# Fitting a small binder to a polyketide cyclase

The surface this binder covers belongs to a polyketide cyclase from an unclassified Streptomyces. It spans strands, loops and short helical stretches, mixing hydrophobic side chains with charged ones. The binder is a mostly helical protein of 93 residues. Every structure and binding effect described here is computed, and none is measured.

Target sequence: MTTDTIAPAQPRSWTFLDKESGDPLSFTCMPGCVIRHDIVDADQKKHPDDIMCWTRPNGAPRLPVDSRGFPEDVSVLSAHIEVKPLATSMADRLPHVNLEIVEDQHIVGLDPDSLAMVIDVLARQLDALRRTRADLVRLRAEHLGQLAPEGVRR

Starting binder: MNEEEFEKAIRLLRRFAKKAPEFEKEMIAEIEKQFGLDSEAAKELYELVMKGDVEEVLAFLKKHMPGRSPDDIQYLFYRLLKRVVKHWMIENR

Modelled complex:
């Protein structure tokens, strides 16, 4: 058992270096943010638009996905809420969802209405997948029946 | 290969290793999984990654994965770096 780490209250303000000017800039992290700004942003040269705060990604299911001959369990449909505190766009400064369909394939910047639309699309596709499973069961039974010895048909 | 993004990823991995002592164990385990290497070979690859010399890393991987194209090895290596950085940039590990 290890308890040597006190669950620290991460500082809610951080300083980085503006990539163009080299000047120090600061931002305040959103409540509930889990980004390690101490590692990712502190004292790094970055554009202000690249600063982001995330909630903890939801507990997305892991599925075995084959990619270029490297099968692996990856999270699918992982989502987090993001705020970009220094973005020039108001929409990016408001909380929005980034949805990772599968590794590195995202729908970014979803507001509540847009997320609801995506959820509806996915729900309909799940119904289609259930029908595909039913078809698979029937096709497998037909195929095995074609391999069965004659004389047991009813 | 995008050398700038590779160097950025390596820099971040070194920062995680310095500040999160458990990082090395988890990185080596991911190397074992992604490259199919035994524990000793995975530790060696980890050390080469932390050294940051792409040519040494690719030479090591070519030796241990001789049936793979250089592009596939580079893709797998780059994906490993991105995945590990993304995993470790989130608090409470």
């Amino acid at each position: 058992m290890t308890t040597d780490t006190i669950a620290p209250a991460q500082p809610r303000s951080w300083t980085f270096l503006d990539k163009e000017s080299g000047d120090p800039l600061s931002f305040t992290c959103m409540p509930g943010c889990v980004i390690r700004h101490d590692i990712v942003d502190a004292d790094q040269k970055k554009h202000p638009d690249d600063i982001m705060c995330w909630t903890r990604p939801n507990g997305a299911p892991r599925l075995p996905v084959d990619s270029r001959g490297f099968p692996e369990d990856v999270s699918v449909l992982s989502a987090h809420i993001e705020v970009k505190p220094l973005a020039t766009s108001m929409a990016d400064r408001l909380p929005h969802v980034n949805l990772e369909i599968v590794e590195d394939q995202h729908i970014v910047g979803l507001d509540p209405d847009s997320l609801a639309m995506v959820i509806d699309v996915l729900a309909r596709q799940l119904d289609a997948l259930r029908r595909t499973r039913a078809d698979l069961v029937r096709l497998r039974a037909e195929h095995l029946g074609q391999l069965a010895p004659e004389g047991v048909r009813r | 290969m995008n050398e700038e993004e590779f160097e950025k990823a390596i820099r971040l991995l070194r920062r995680f290793a310095k500040k999160a002592p458990e990082f090395e164990k988890e990185m080596i385990a991911e190397i074992e999984k992604q490259f199919g290497l035994d524990s000793e070979a995975a530790k060696e690859l980890y050390e080469l990654v932390m050294k940051g010399d792409v040519e040494e890393v690719l030479a090591f991987l070519k030796k241990h994965m001789p049936g793979r194209s250089p592009d596939d090895i580079q893709y797998l290596f780059y994906r490993l770096l991105k995945r590990v950085v993304k995993h470790w940039m989130i608090e409470n590990r």

Each step mutates the parent, the best design so far, and is compared with it. Residues belong to the binder unless marked as the target's.

## Step 1: R to K at position 68, L to N at position 76

Loop residue R68 and helix 5 residue L76 both rest against target F70. What does this pair of mutations do?

Prediction: Computed binding goes up, and this design becomes the parent. Both new residues still touch target F70, while K68 hydrogen-bonds to the backbone of target G69 and N76 to that of target S67. Adding polar bonds while keeping the packing may explain the gain.

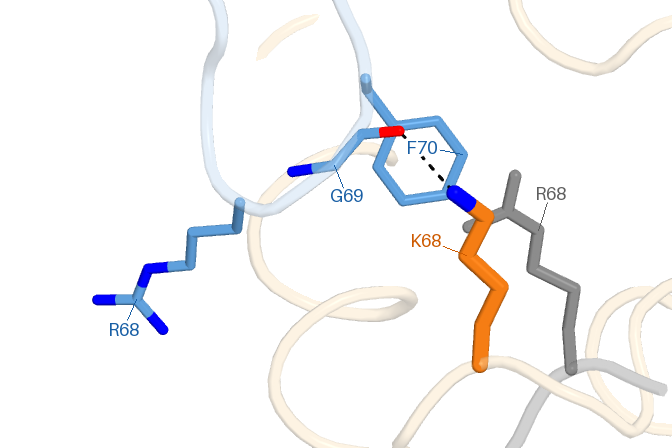
R to K at position 68 beside target R68, G69 and F70, with the old side chain gray, the new orange and the target blue. Throughout, dashed lines are the polar contacts of just the one model drawn; the discussion ignores those that don't recur across predictions.

## Step 2: R to Q at position 93

R93, the last residue, only grazes target R36. Does removing its charge matter?

Prediction: The variant scores level with the parent, which stays. Q93 settles against target R56, but contacts come and go elsewhere, with no net benefit.

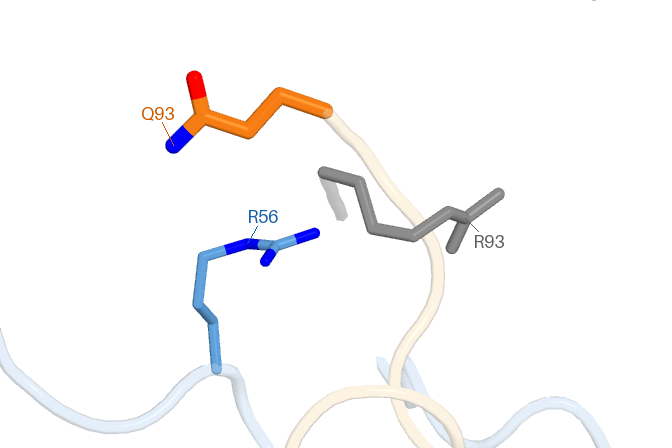
R to Q at position 93 near target R56, with the old binder laid onto the new pose.

## Step 3: K to H at position 19, A to F at position 20

K19, in helix 1, lies against target I39, and loop residue A20 hardly reaches target R36. How do rings fare here?

Prediction: The design is predicted to bind more tightly and is carried forward. H19 keeps the contact, and F20 covers target R36 and I39. The extra buried surface probably helps, though either mutation could contribute.

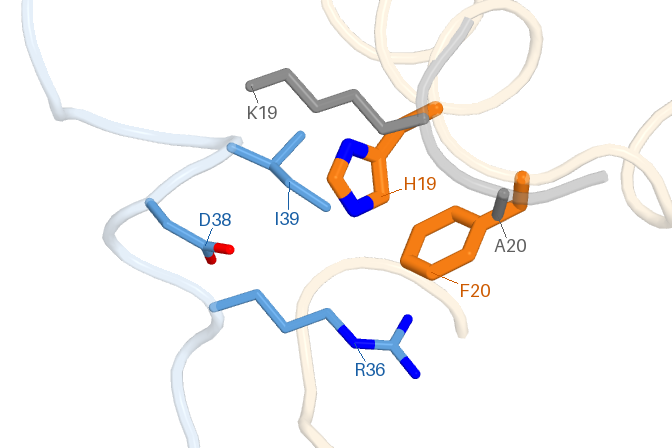
The mutations to H19 and F20, with target R36, D38 and I39.

## Step 4: Q to L at position 34, N to P at position 92, R to Q at position 93

Q34, in helix 2, brushes target F70 and E72. In the tail, N92 skims target R36 and R56, and R93 has no lasting contact. What do the three mutations do together?

Prediction: This design scores above the parent and replaces it. L34 packs against target F70, while target R56 gains a backbone hydrogen bond from P92 and packing from Q93. Since Q93 alone was neutral, the likelier causes are the hydrophobic leucine or a tail stiffened by proline.

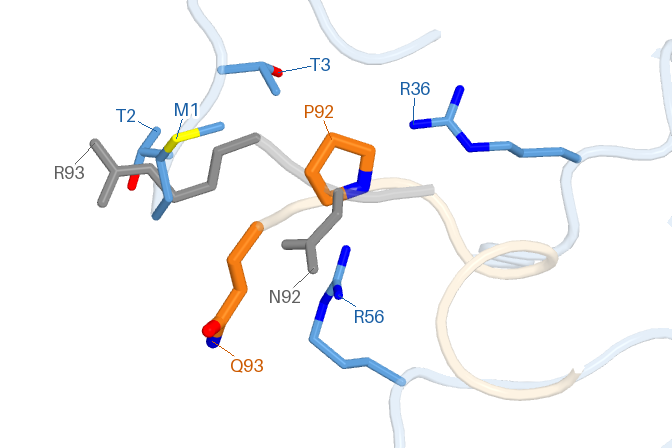
The mutations to P92 and Q93, with target R36 and R56 among the residues drawn.

## Step 5: K to R at position 86, I to M at position 90

K86, in helix 5, lies on target W54 and forms a salt bridge with target E100. Loop residue I90 nestles among target V34, W54 and P57. What follows from swapping in similar residues?

Prediction: Computed binding goes down sharply, and the parent stays. No reliable pose emerges, so the new contacts are unknown. This patch may demand a particular shape as well as the same charge or hydrophobicity.

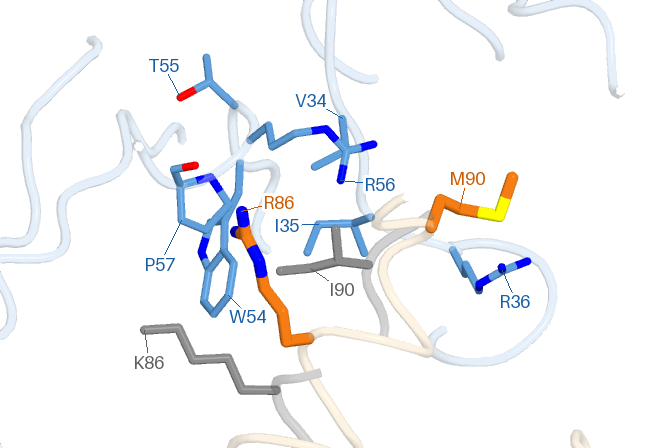
The mutations to R86 and M90, laid onto the parent's pose near target V34, W54 and P57.

## Step 6: E to K at position 4, I to N at position 90

E4, in helix 1, makes no stable target contact, while I90 sits in its hydrophobic cluster. How does this variant compare?

Prediction: It scores far below the parent and is dropped, again without a trustworthy pose. Position 90 is the common factor, suggesting that its branched, nonpolar side chain matters, although neither step isolates it.

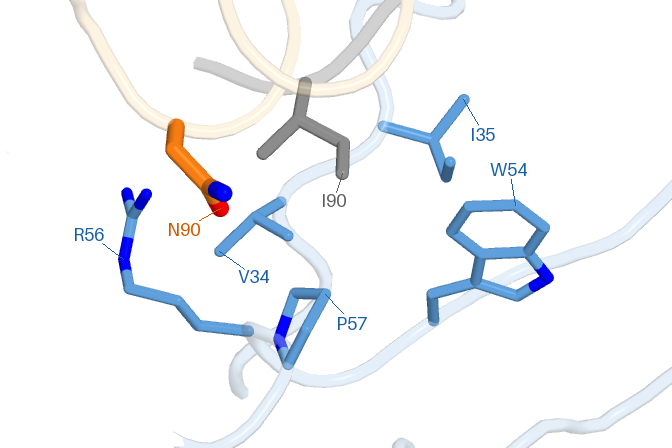
I to N at position 90, laid onto the parent's pose near target V34, W54 and P57.

## Step 7: R to P at position 11, Y to H at position 75

R11, in helix 1, has no regular partner. Y75, in helix 5, leans on target R68 and hydrogen-bonds to target E103. What changes?

Prediction: Computed binding holds steady, so the parent remains. P11 also has no partner. H75 still meets target R68 and bonds to target S67 instead, apparently an even trade.

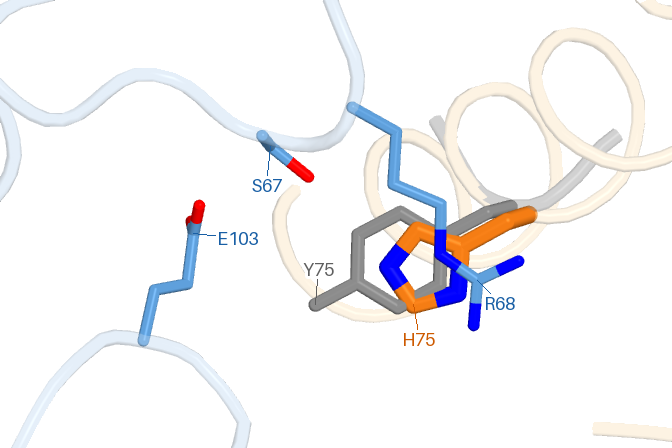
Y to H at position 75, with target S67, R68 and E103.

## Step 8: R to Y at position 15, P to G at position 92

R15, in helix 1, hydrogen-bonds to target Q44 and the backbone of target I39 and V40. The backbone of P92 bonds to target R56. What do tyrosine and glycine do here?

Prediction: The variant is predicted to bind much more weakly, cannot be placed with confidence, and is discarded. Tyrosine probably cannot reproduce arginine's several hydrogen bonds, and glycine may loosen the tail.

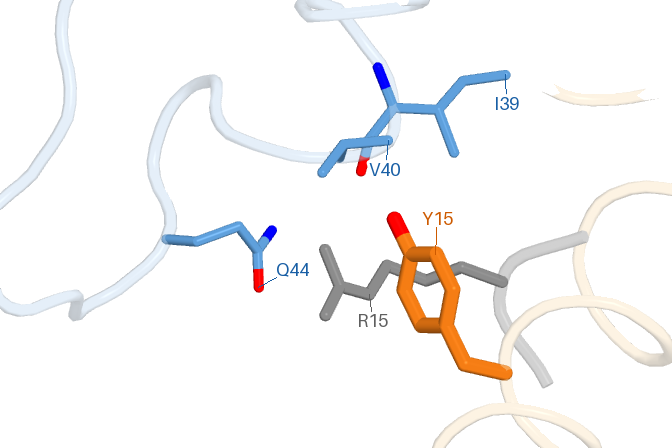
R to Y at position 15, laid onto the parent's pose near target I39, V40 and Q44.

## Step 9: K to R at position 68, D to N at position 72, Y to I at position 75

K68 touches target G69 and F70. D72, in helix 5, forms a salt bridge with target R68, which Y75 also contacts. How does this trio fare?

Prediction: Computed binding goes down steeply, leaving an uncertain pose, and the parent is kept. The starting design accommodated arginine at 68, so suspicion falls more on the lost charge at 72 or the lost ring at 75.

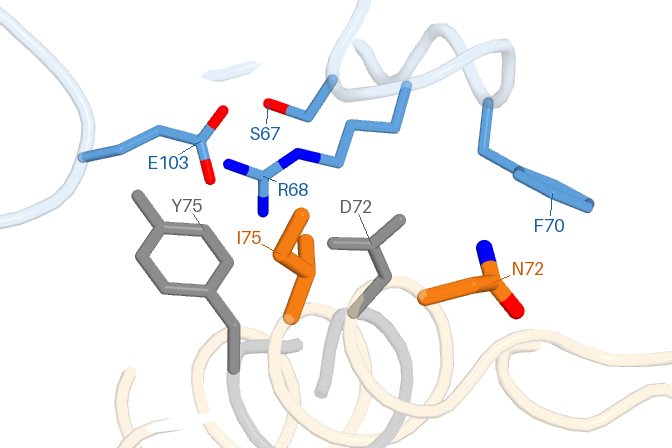
The mutations to N72 and I75, with target S67, R68, F70 and E103.

## Step 10: F to Y at position 16, R to H at position 83

F16, in helix 1, sits against target I39. R83, in helix 5, pairs with target E72. What is the effect?

Prediction: The design scores far below the parent and is set aside. The pose shifts: Y16 meets target V40, H83 only skims target D104, and R15 loses its bond to target I39. Losing the salt bridge or adding the hydroxyl could each unseat the binder.

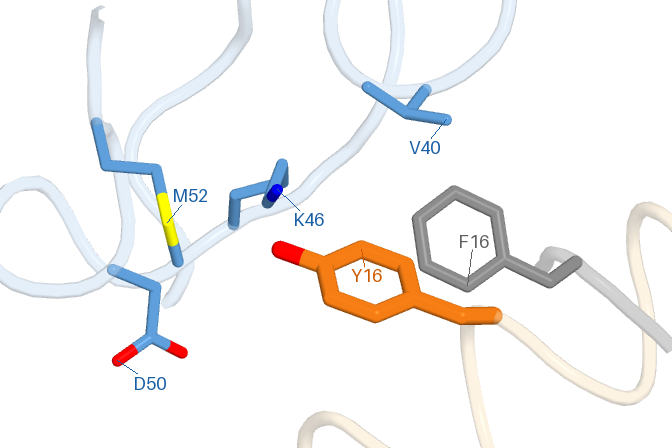
F to Y at position 16 near target V40, K46, D50 and M52, with the old binder laid onto the new pose.

## Step 11: F to L at position 20, Y to H at position 75, W to N at position 88

F20 covers target R36 and I39, Y75 contacts target R68 and E103, and W88, in helix 5, just reaches target R36. Does shrinking all three matter?

Prediction: The score is about the same, and the parent stands. L20 preserves the packing, H75 again meets target S67 and R68, and the backbone of N88 bonds to target R36. These sites seem to tolerate smaller residues.

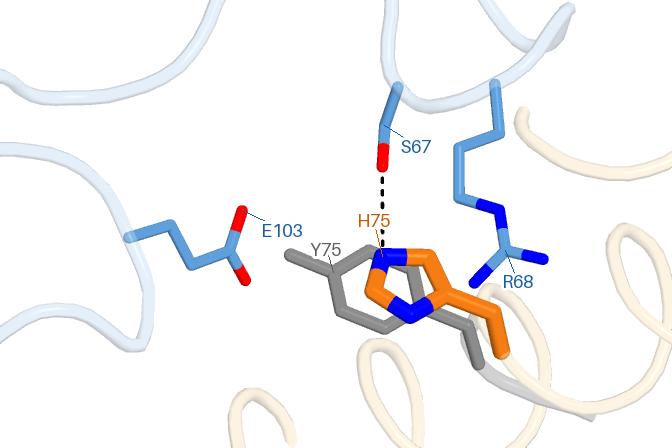
Y to H at position 75, beside target S67, R68 and E103.

## Step 12: I to F at position 31

I31, in helix 2, has no persistent target contact. What does phenylalanine do there?

Prediction: Computed binding goes up, making this the new parent. F31 has no persistent contact either, so the interface does not explain the gain. Better packing within the binder is one possibility.

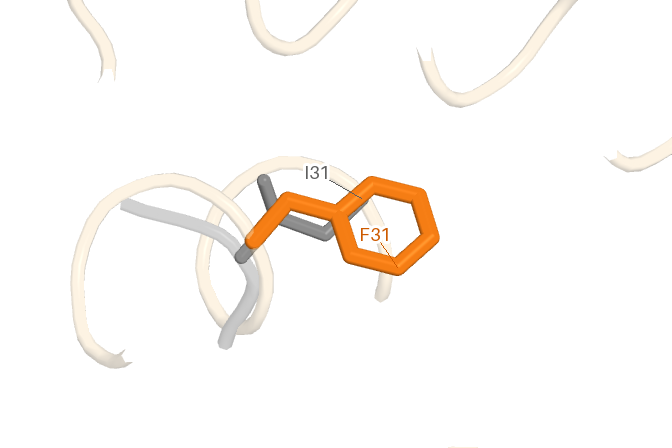
I to F at position 31, with no target residue close enough to draw.

## Step 13: L to A at position 34, D to Y at position 71

L34 presses on target F70, while D71, in helix 5, grazes target R68. What happens when one shrinks and the other grows?

Prediction: The variant is predicted to bind more weakly and is not kept. A34 scarcely reaches target F70, Y71 gains no real contact, and M89 leaves target W54. Lost hydrophobic packing is the likely cost.

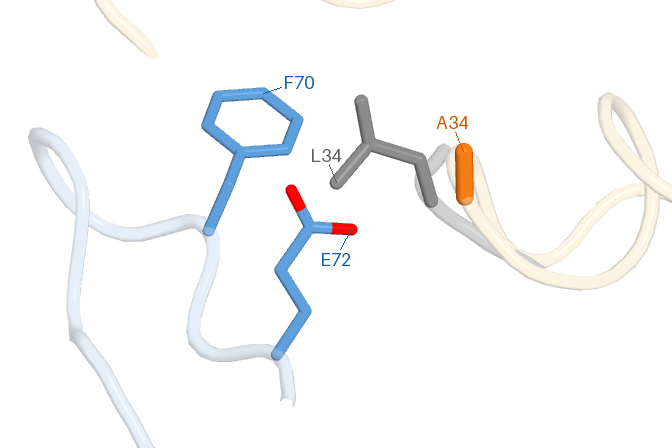
L to A at position 34, with target F70 and E72.

## Step 14: M to S at position 65, R to K at position 83

Loop residue M65 lies on target F70. In this parent, R83 forms salt bridges with target E72 and E103. How do serine and lysine compare?

Prediction: They score below the parent, which stays. S65 loses contact. K83 keeps only the bridge to target E72 and sits near the positive target R62. Both mutations plausibly contribute.

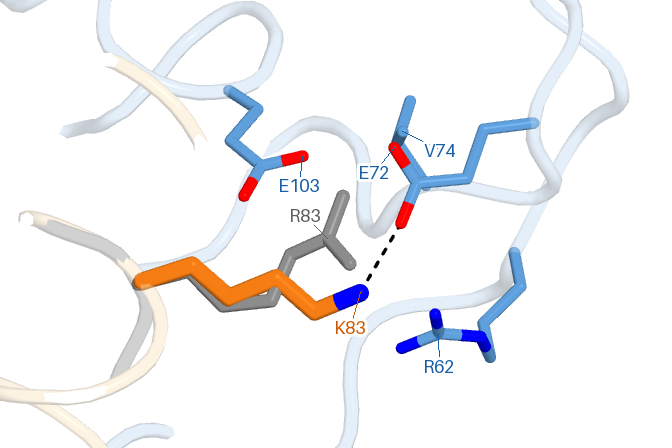
R to K at position 83, with target R62, E72, V74 and E103.

## Step 15: M to Q at position 65, R to E at position 83

Again M65 starts on target F70, and R83 between target E72 and E103. What about glutamine and glutamate?

Prediction: Computed binding goes down a long way, and the variant is dropped. Q65 hardly meets target F70, L34 loses it, and E83 faces the like-charged target E72. Repulsion replacing attraction probably explains the larger fall.

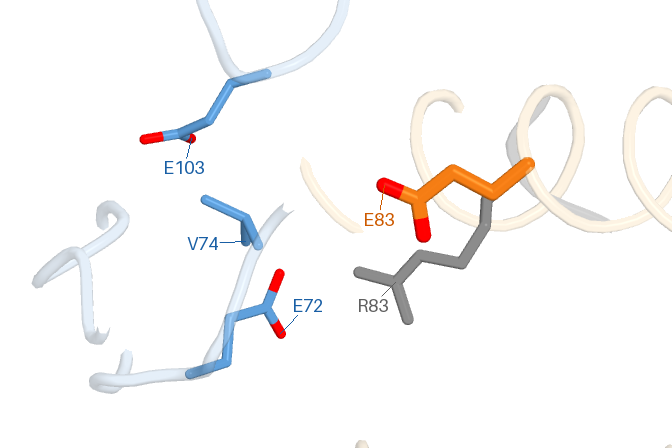
R to E at position 83, with target E72, V74 and E103.

## Step 16: F to L at position 20, E to D at position 47

F20 rests on target R36 and I39, and E47, in helix 3, has no steady partner. What results from trimming both?

Prediction: Computed binding is essentially unchanged, and the parent is retained. D47 also has no partner, and L20 keeps both contacts, suggesting that a ring is optional here.

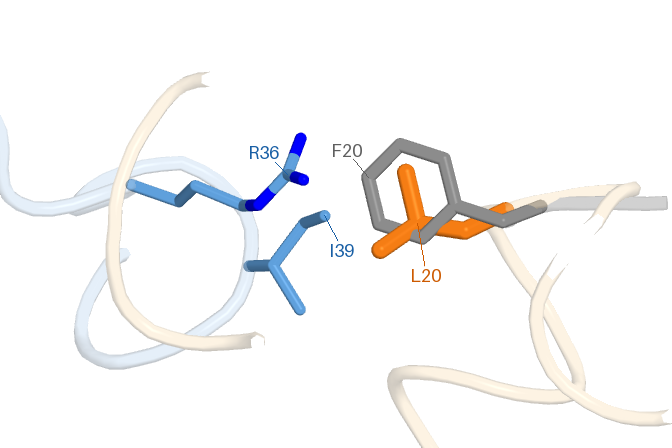
F to L at position 20, with target R36 and I39.

## The final design

The best design comes from step 12 and also carries the mutations of steps 1, 3 and 4. It scores far above the start, with a confidently predicted interface.

Final binder: MNEEEFEKAIRLLRRFAKHFPEFEKEMIAEFEKLFGLDSEAAKELYELVMKGDVEEVLAFLKKHMPGKSPDDIQYNFYRLLKRVVKHWMIEPQ

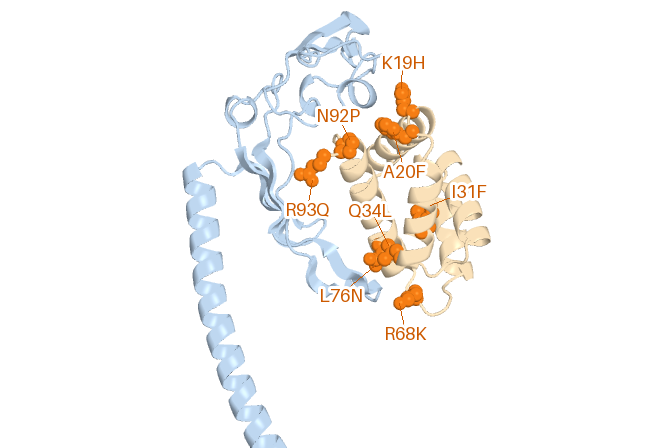
The final complex, target pale blue and binder pale orange, with side chains that differ from the start as orange spheres.

## What this target wants

Most mutations came in groups, so preferences at single positions are inferences. The predictions favor hydrophobic cover on three patches: L34, F35 and M65 around target F70; M89 and I90 around target W54; and F16 with phenylalanine or leucine at 20 on target I39. They also favor F31, for reasons the contacts leave open.

Around these patches, the favored designs match charges: R79 and R83 with target E72 and E103, K82 with target D104, K86 with target E100, and D72 with target R68. R15, K68 and N76 hydrogen-bond to the target's backbone, and tyrosine or histidine serves at 75.

The predictions argue against small or polar residues at 34 and 65, against replacing R15, D72 or I90, and against giving up R83, especially for an acid.